The target is the glycine cleavage system H protein from Mycoplasmatota: MKKIDNFLIIEKNGDIYTIYPSAELQDDIGTTGFLQYQKDKKHLKKGDLVLTIEASKAVLYVRTPISGTIIEINENAIKKPDLINSHLDNENWIVKLKDVNFEEFDILEDY

The starting design is a minibinder of 65 residues: YTEEEKALLKTLNDEEKAMFSLLRHAYEAKNPERMRSLIAIAKRDGFSMALQKYMEESLAEVEAQ

Predicted complex (target, then binder):
Amino acid sequence: MKKIDNFLIIEKNGDIYTIYPSAELQDDIGTTGFLQYQKDKKHLKKGDLVLTIEASKAVLYVRTPISGTIIEINENAIKKPDLINSHLDNENWIVKLKDVNFEEFDILEDY
Amino acid sequence: YTEEEKALLKTLNDEEKAMFSLLRHAYEAKNPERMRSLIAIAKRDGFSMALQKYMEESLAEVEAQ
């Protein structure tokens, strides 16, 4: 099940929620040169800053549309930031969450 | 961070703090092209004048080295 909010795609797969950049977001920011994850925050509230993307056209502040606990960040993209521009879901993903507030997810627009 | 940098950080919102960290990374990498790009974005996006001044001074230090 996929949702969209503020150019982000949120996919629910069982109890795991994954946030992806949309193709529109990838086009708008240009080529990603550097990623900066927020390192002091494991438990996110809706609207919290997760990741700052330094790209050729813009700096993008990625905020979570849903509350949850971070279980994984994309370490490969930290090493190779242009993975954020990939069209492959297993390369461009941003964060994986558990213990998500389902009501916050459910009200998001269907993708 | 210097005492001046710590005082500046206390005045910044979370997006401005993220920009500060990006500039610090570019400064530590001695990458003036990244710093100029970040400064241009900070100006376009209307970030605090204190942050912009800090970024400009940091660039001047790199260019003097």

The site lies on the target's β-strands, which present aromatic F34 and Y61, nonpolar A58 and V59, polar Q36 and T52, and charged E54 and R63. Every structure and binding outcome here is computed, and none is measured in an assay.

On binder helix 2, D14 and E15 form salt bridges with target R63, while A18, L22 and H25 lie against the strands. On helix 3, R34 pairs with target E54, L38 rests against that same glutamate, and I41 covers target A58 and V59. From a binder loop, F47 meets target Y61. Each step makes a swap in the working design, meaning the best design so far, and is compared with it.

## Step 1: E15M

The swap E15M, in binder helix 2, is strongly disfavored by the calculation. The glutamate lies against target Y61 and forms a salt bridge with target R63. Methionine could offer packing but has no charge, and the variant cannot be placed reliably on the target. Losing the charge pair is a likely cause.

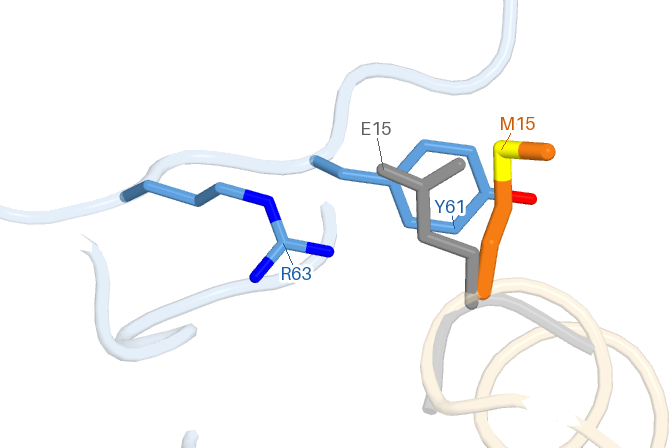
E15M laid onto the earlier design's pose, with the old side chain in gray, the new one in orange, and target Y61 and R63 in blue. The close-ups each come from a single predicted structure, whose polar contacts are dashed; only those that persist from model to model count as bonds in the text.

## Step 2: R34Y

With R34Y in helix 3, predicted affinity falls steeply. Arginine supplies the salt bridge to target E54, whereas tyrosine puts a rigid, neutral ring in its place. No dependable binding pose emerges, so we can only infer that the site needs arginine's charge, its shape, or both.

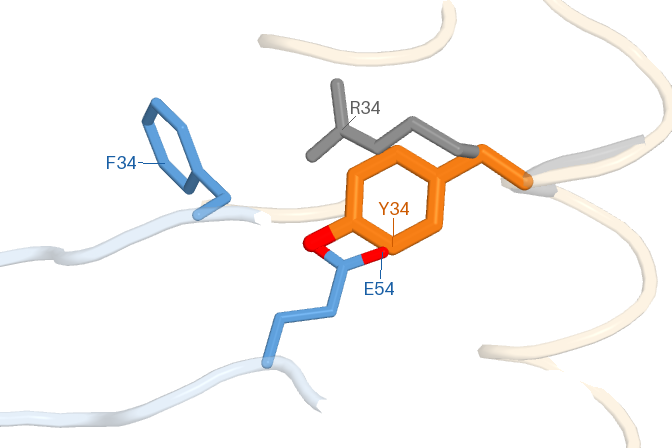
R34Y overlaid on the earlier pose, with target F34 and E54.

## Step 3: E15R

Predicted affinity falls sharply for E15R. The swap puts a positive side chain where glutamate pairs with target R63, and the model settles on no convincing complex. Attraction has plausibly turned into repulsion. The starting sequence remains the working design.

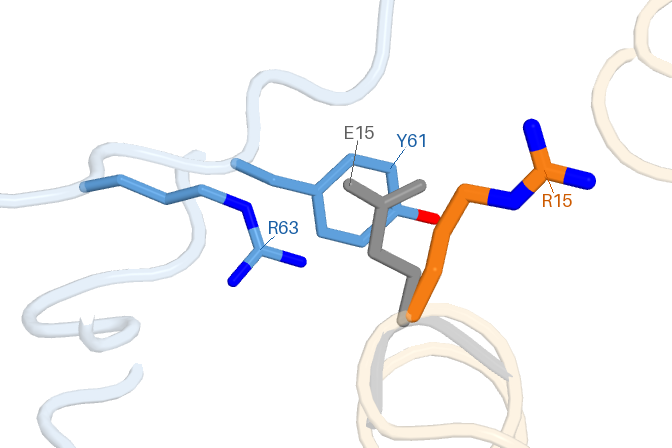
E15R superimposed on the earlier pose, beside target Y61 and R63.

## Step 4: S21G

S21G, in helix 2, is favored by the calculation and enters the working design. Serine and glycine both only graze target Q36, so the contacts at this position explain little. Elsewhere, binder L22 gains a backbone hydrogen bond with target Q36, while binder I41 loses its packing against target A58. Glycine usually costs helix stability, but removing the side chain may let this helix settle closer to the strand.

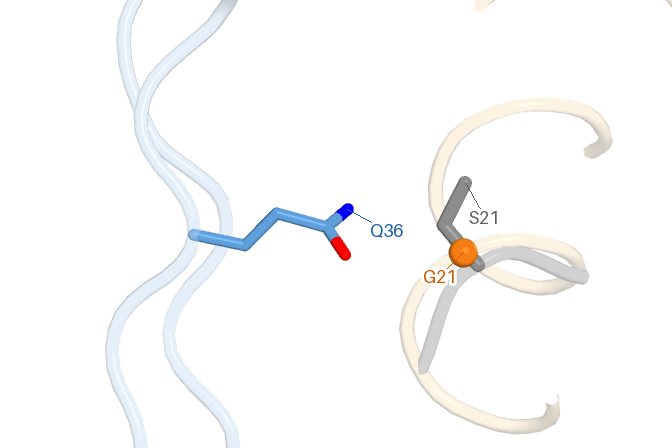
S21G shown with target Q36.

## Step 5: A18R

The calculation heavily disfavors A18R. This helix 2 alanine nestles against target T52 and Y61 and has a backbone hydrogen bond with target Q36. With arginine there is no trustworthy pose. Where a helix approaches a strand this closely, there is probably no room for a long side chain.

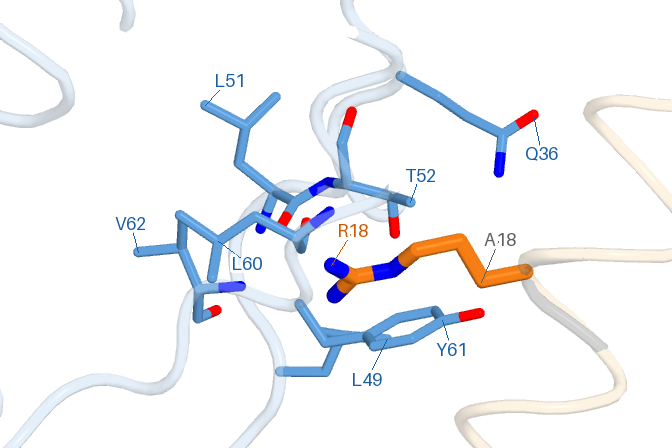
A18R laid onto the earlier pose, among target residues including Q36, T52 and Y61.

## Step 6: D14L

D14L brings a large fall in predicted affinity. The aspartate shares target R63 with binder E15, and leucine, though similarly branched, offers neither a charge nor a side-chain hydrogen bond. The binder's placement becomes uncertain, which suggests that E15 alone is not enough to secure this end of helix 2.

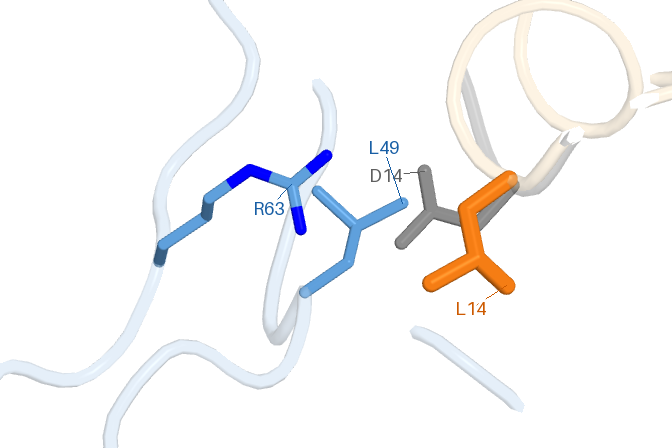
D14L overlaid on the earlier pose, near target L49 and R63.

## Step 7: R34H

R34H is strongly disfavored by the calculation. Histidine touches target E54 and hydrogen-bonds to it, but the salt bridge is gone. Binder L38 also loses contact with target E54, and binder F47 with target Y61, although binder D14 gains packing against target L49. A shorter, mostly neutral side chain seems a poor substitute here, and its effects spread across the modelled interface.

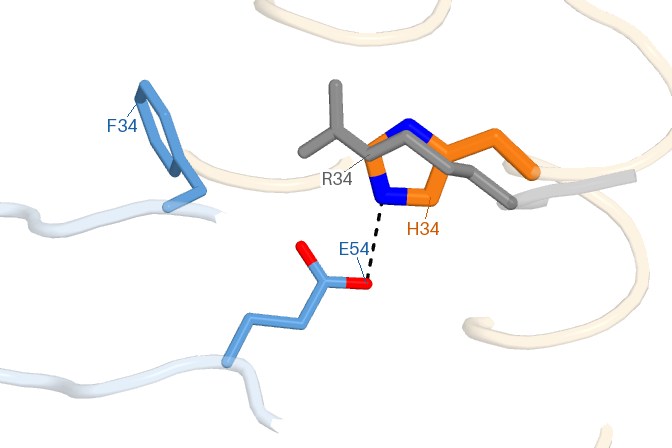
R34H with target F34 and E54.

## Step 8: L38A

Predicted affinity falls with L38A. Leucine leans on target E54, while alanine keeps no lasting contact with the target. Even a charged residue such as glutamate has methylene groups to pack against, and giving up that packing probably accounts for the decline.

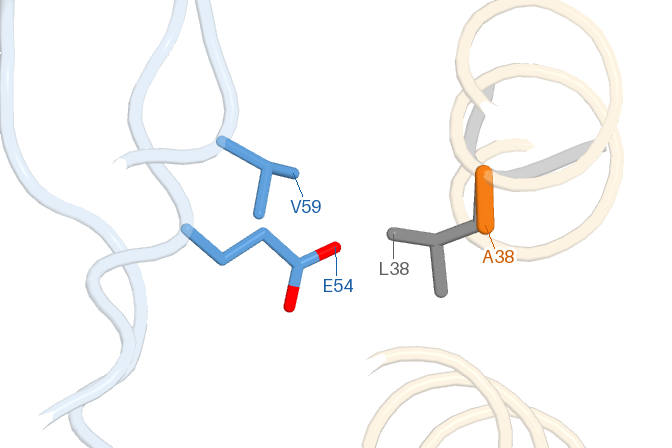
L38A beside target E54 and V59.

## Step 9: M19Y

For M19Y, in helix 2, predicted affinity falls a long way. Methionine only brushes target V59 and Y61, yet the tyrosine variant has no reliable pose. Such light contacts do not explain so large a loss. One possibility is that a stiff ring cannot fit where the flexible methionine does.

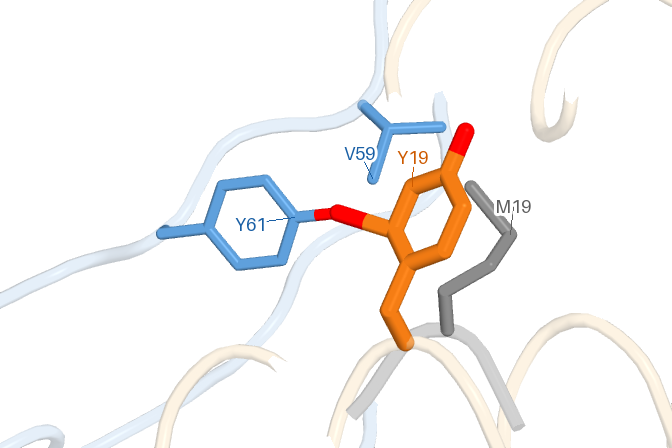
M19Y with target V59 and Y61.

## Step 10: E15D

The calculation disfavors E15D by a wide margin. Aspartate keeps the salt bridge to target R63 and the contact with target Y61, but lacks the packing against R63 that glutamate has in the working design. Binder D14 loses its own salt bridge to that arginine, while binder I41 regains target A58. The shorter acid may draw R63 into a position that no longer serves D14, so preserving a charge need not preserve the network around it.

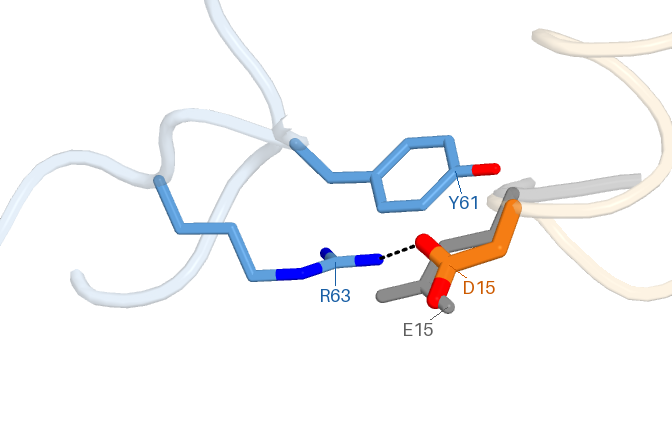
E15D next to target Y61 and R63.

## Step 11: E15Q

With E15Q, predicted affinity falls. Glutamine still lies against target Y61, but a hydrogen bond replaces the salt bridge and packing with target R63. The loss is smaller than with aspartate, methionine or arginine. Taken together, these swaps suggest that both glutamate's shape and its charge matter, and that a polar group at the same reach is a partial substitute.

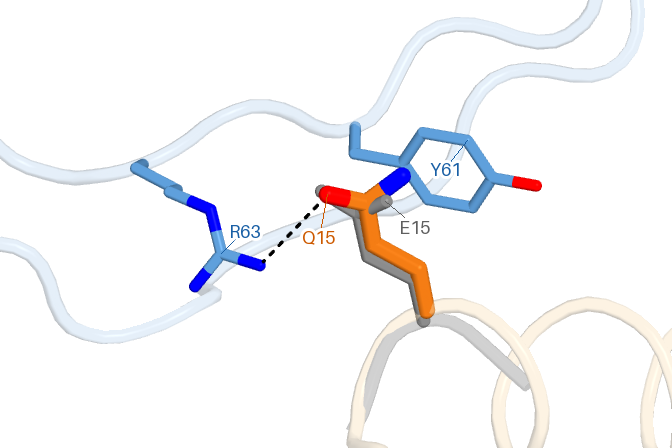
E15Q with target Y61 and R63.

## Step 12: R34K

R34K is heavily disfavored by the calculation. Lysine keeps a salt bridge with target E54 and also packs against it, but binder L38 loses its contact there, as it does with histidine. Positive charge alone is evidently insufficient. Arginine's longer reach and flat guanidinium group may hold the glutamate in a geometry that also suits the leucine. The working design still carries only S21G.

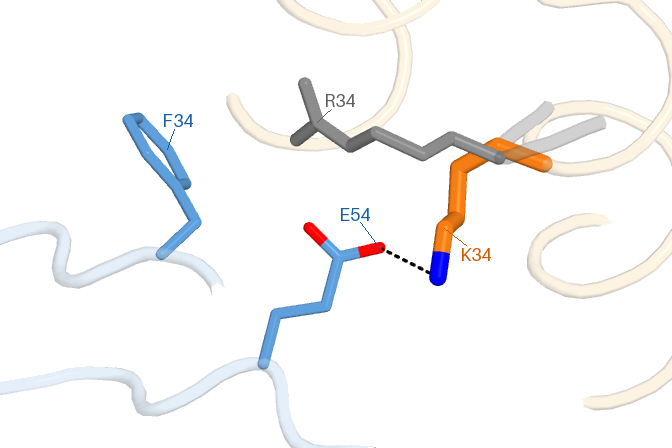
R34K near target F34 and E54.

## Step 13: F47H

Predicted affinity rises with the loop swap F47H, which joins S21G in the working design. Phenylalanine simply rests against target Y61, whereas histidine forms a hydrogen bond with it. Binder I41 also recovers its packing against target A58. Tyrosine has a hydroxyl as well as a ring, so a polar aromatic partner plausibly makes fuller use of it.

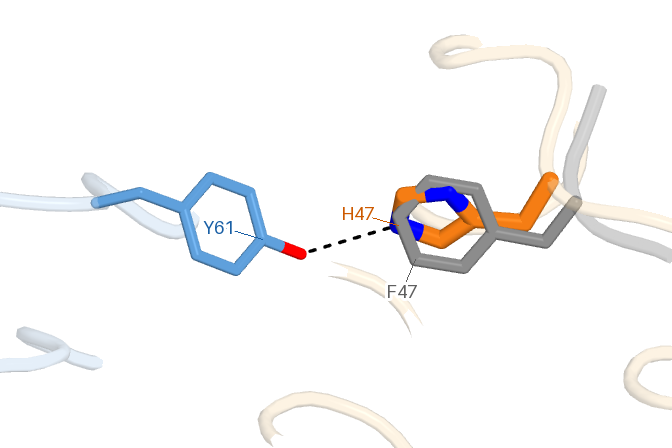
F47H beside target Y61.

## Step 14: A18T

A18T makes predicted affinity fall sharply. In place of alanine's close fit against target Q36, T52 and Y61, the model finds no well-defined complex. Threonine is only modestly larger, but it branches next to the backbone and is less suited to a helix. Alongside the arginine result, this points to a tight limit on size.

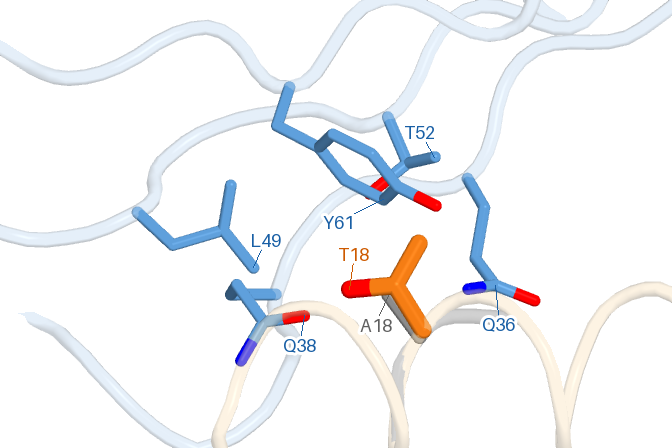
A18T superimposed on the earlier pose, with target Q36, Q38, L49, T52 and Y61.

## Step 15: D14Q

The calculation disfavors D14Q. Glutamine trades the salt bridge with target R63 for a hydrogen bond and reaches target L49, while binder E15 stops packing against the arginine. The penalty is milder than for leucine, which suggests that a neutral polar group recovers part of what the acid provides. The aspartate stays.

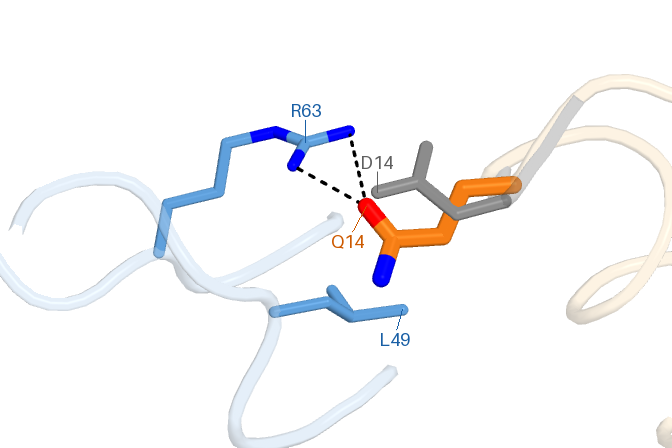
D14Q with target L49 and R63.

## Step 16: I41F

I41F, in helix 3, is favored by the calculation and is kept. Phenylalanine retains isoleucine's contacts with target A58 and V59 and extends to K57 in the adjoining target loop. The broader side chain probably helps by covering more surface without giving up existing packing.

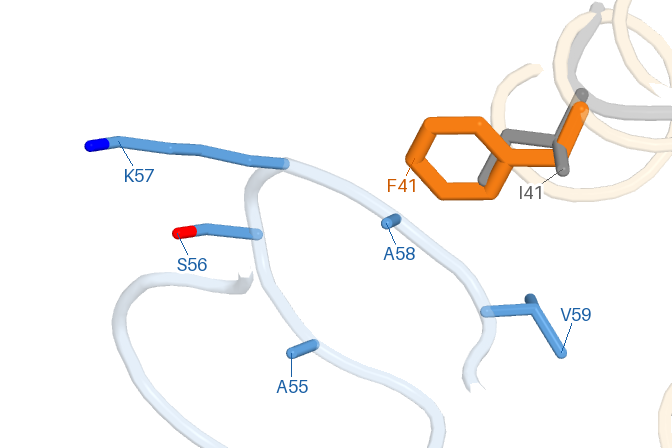
I41F against target A55, S56, K57, A58 and V59.

## The resulting design

The best design overall carries S21G/I41F/F47H: YTEEEKALLKTLNDEEKAMFGLLRHAYEAKNPERMRSLIAFAKRDGHSMALQKYMEESLAEVEAQ

Its predicted affinity is far above that of the start, and its interface is modelled with confidence. The original salt bridges remain. In this model, binder M19 packs against target V59, binder R44 hydrogen-bonds to the backbone of target K57, and binder H47 both packs against and hydrogen-bonds to target Y61.

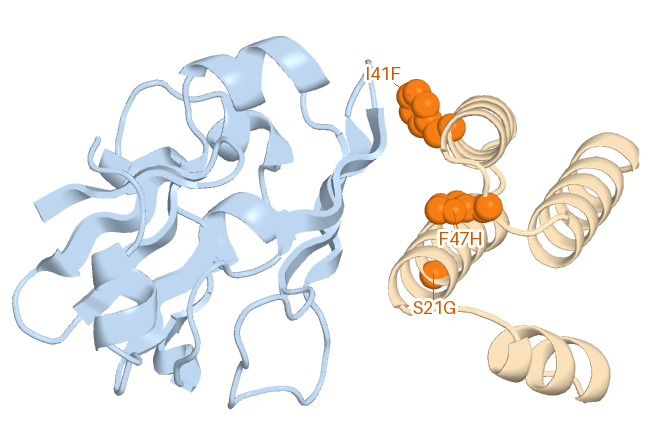
The whole final complex, with the target in pale blue, the binder in pale orange, and the side chains changed by S21G/I41F/F47H as orange spheres.

## What this target wants

The predictions favor charge pairs with a particular geometry. Target R63 is best served by aspartate at binder position 14 and glutamate at 15. Target E54 is best served by arginine at binder position 34, with leucine at 38 packed alongside. Neutral replacements for these charged residues all lower predicted affinity, and the charge-preserving E15D and R34K lower it greatly.

Against the strands, the predictions favor small side chains where helix 2 comes close, namely alanine at 18 and glycine at 21, and they prefer methionine to tyrosine at 19. Binder L22 and H25 cover the area around target F34, though no swap tests them. Further along the binder, they favor phenylalanine at 41, spanning target K57 to V59, and histidine at 47 as a hydrogen-bonding partner for target Y61.

On this computed evidence, the things to avoid are added bulk at binder position 18, a tyrosine ring at 19, a trimmed side chain at 38, and changes to the charge or reach of the residues that form the salt bridges.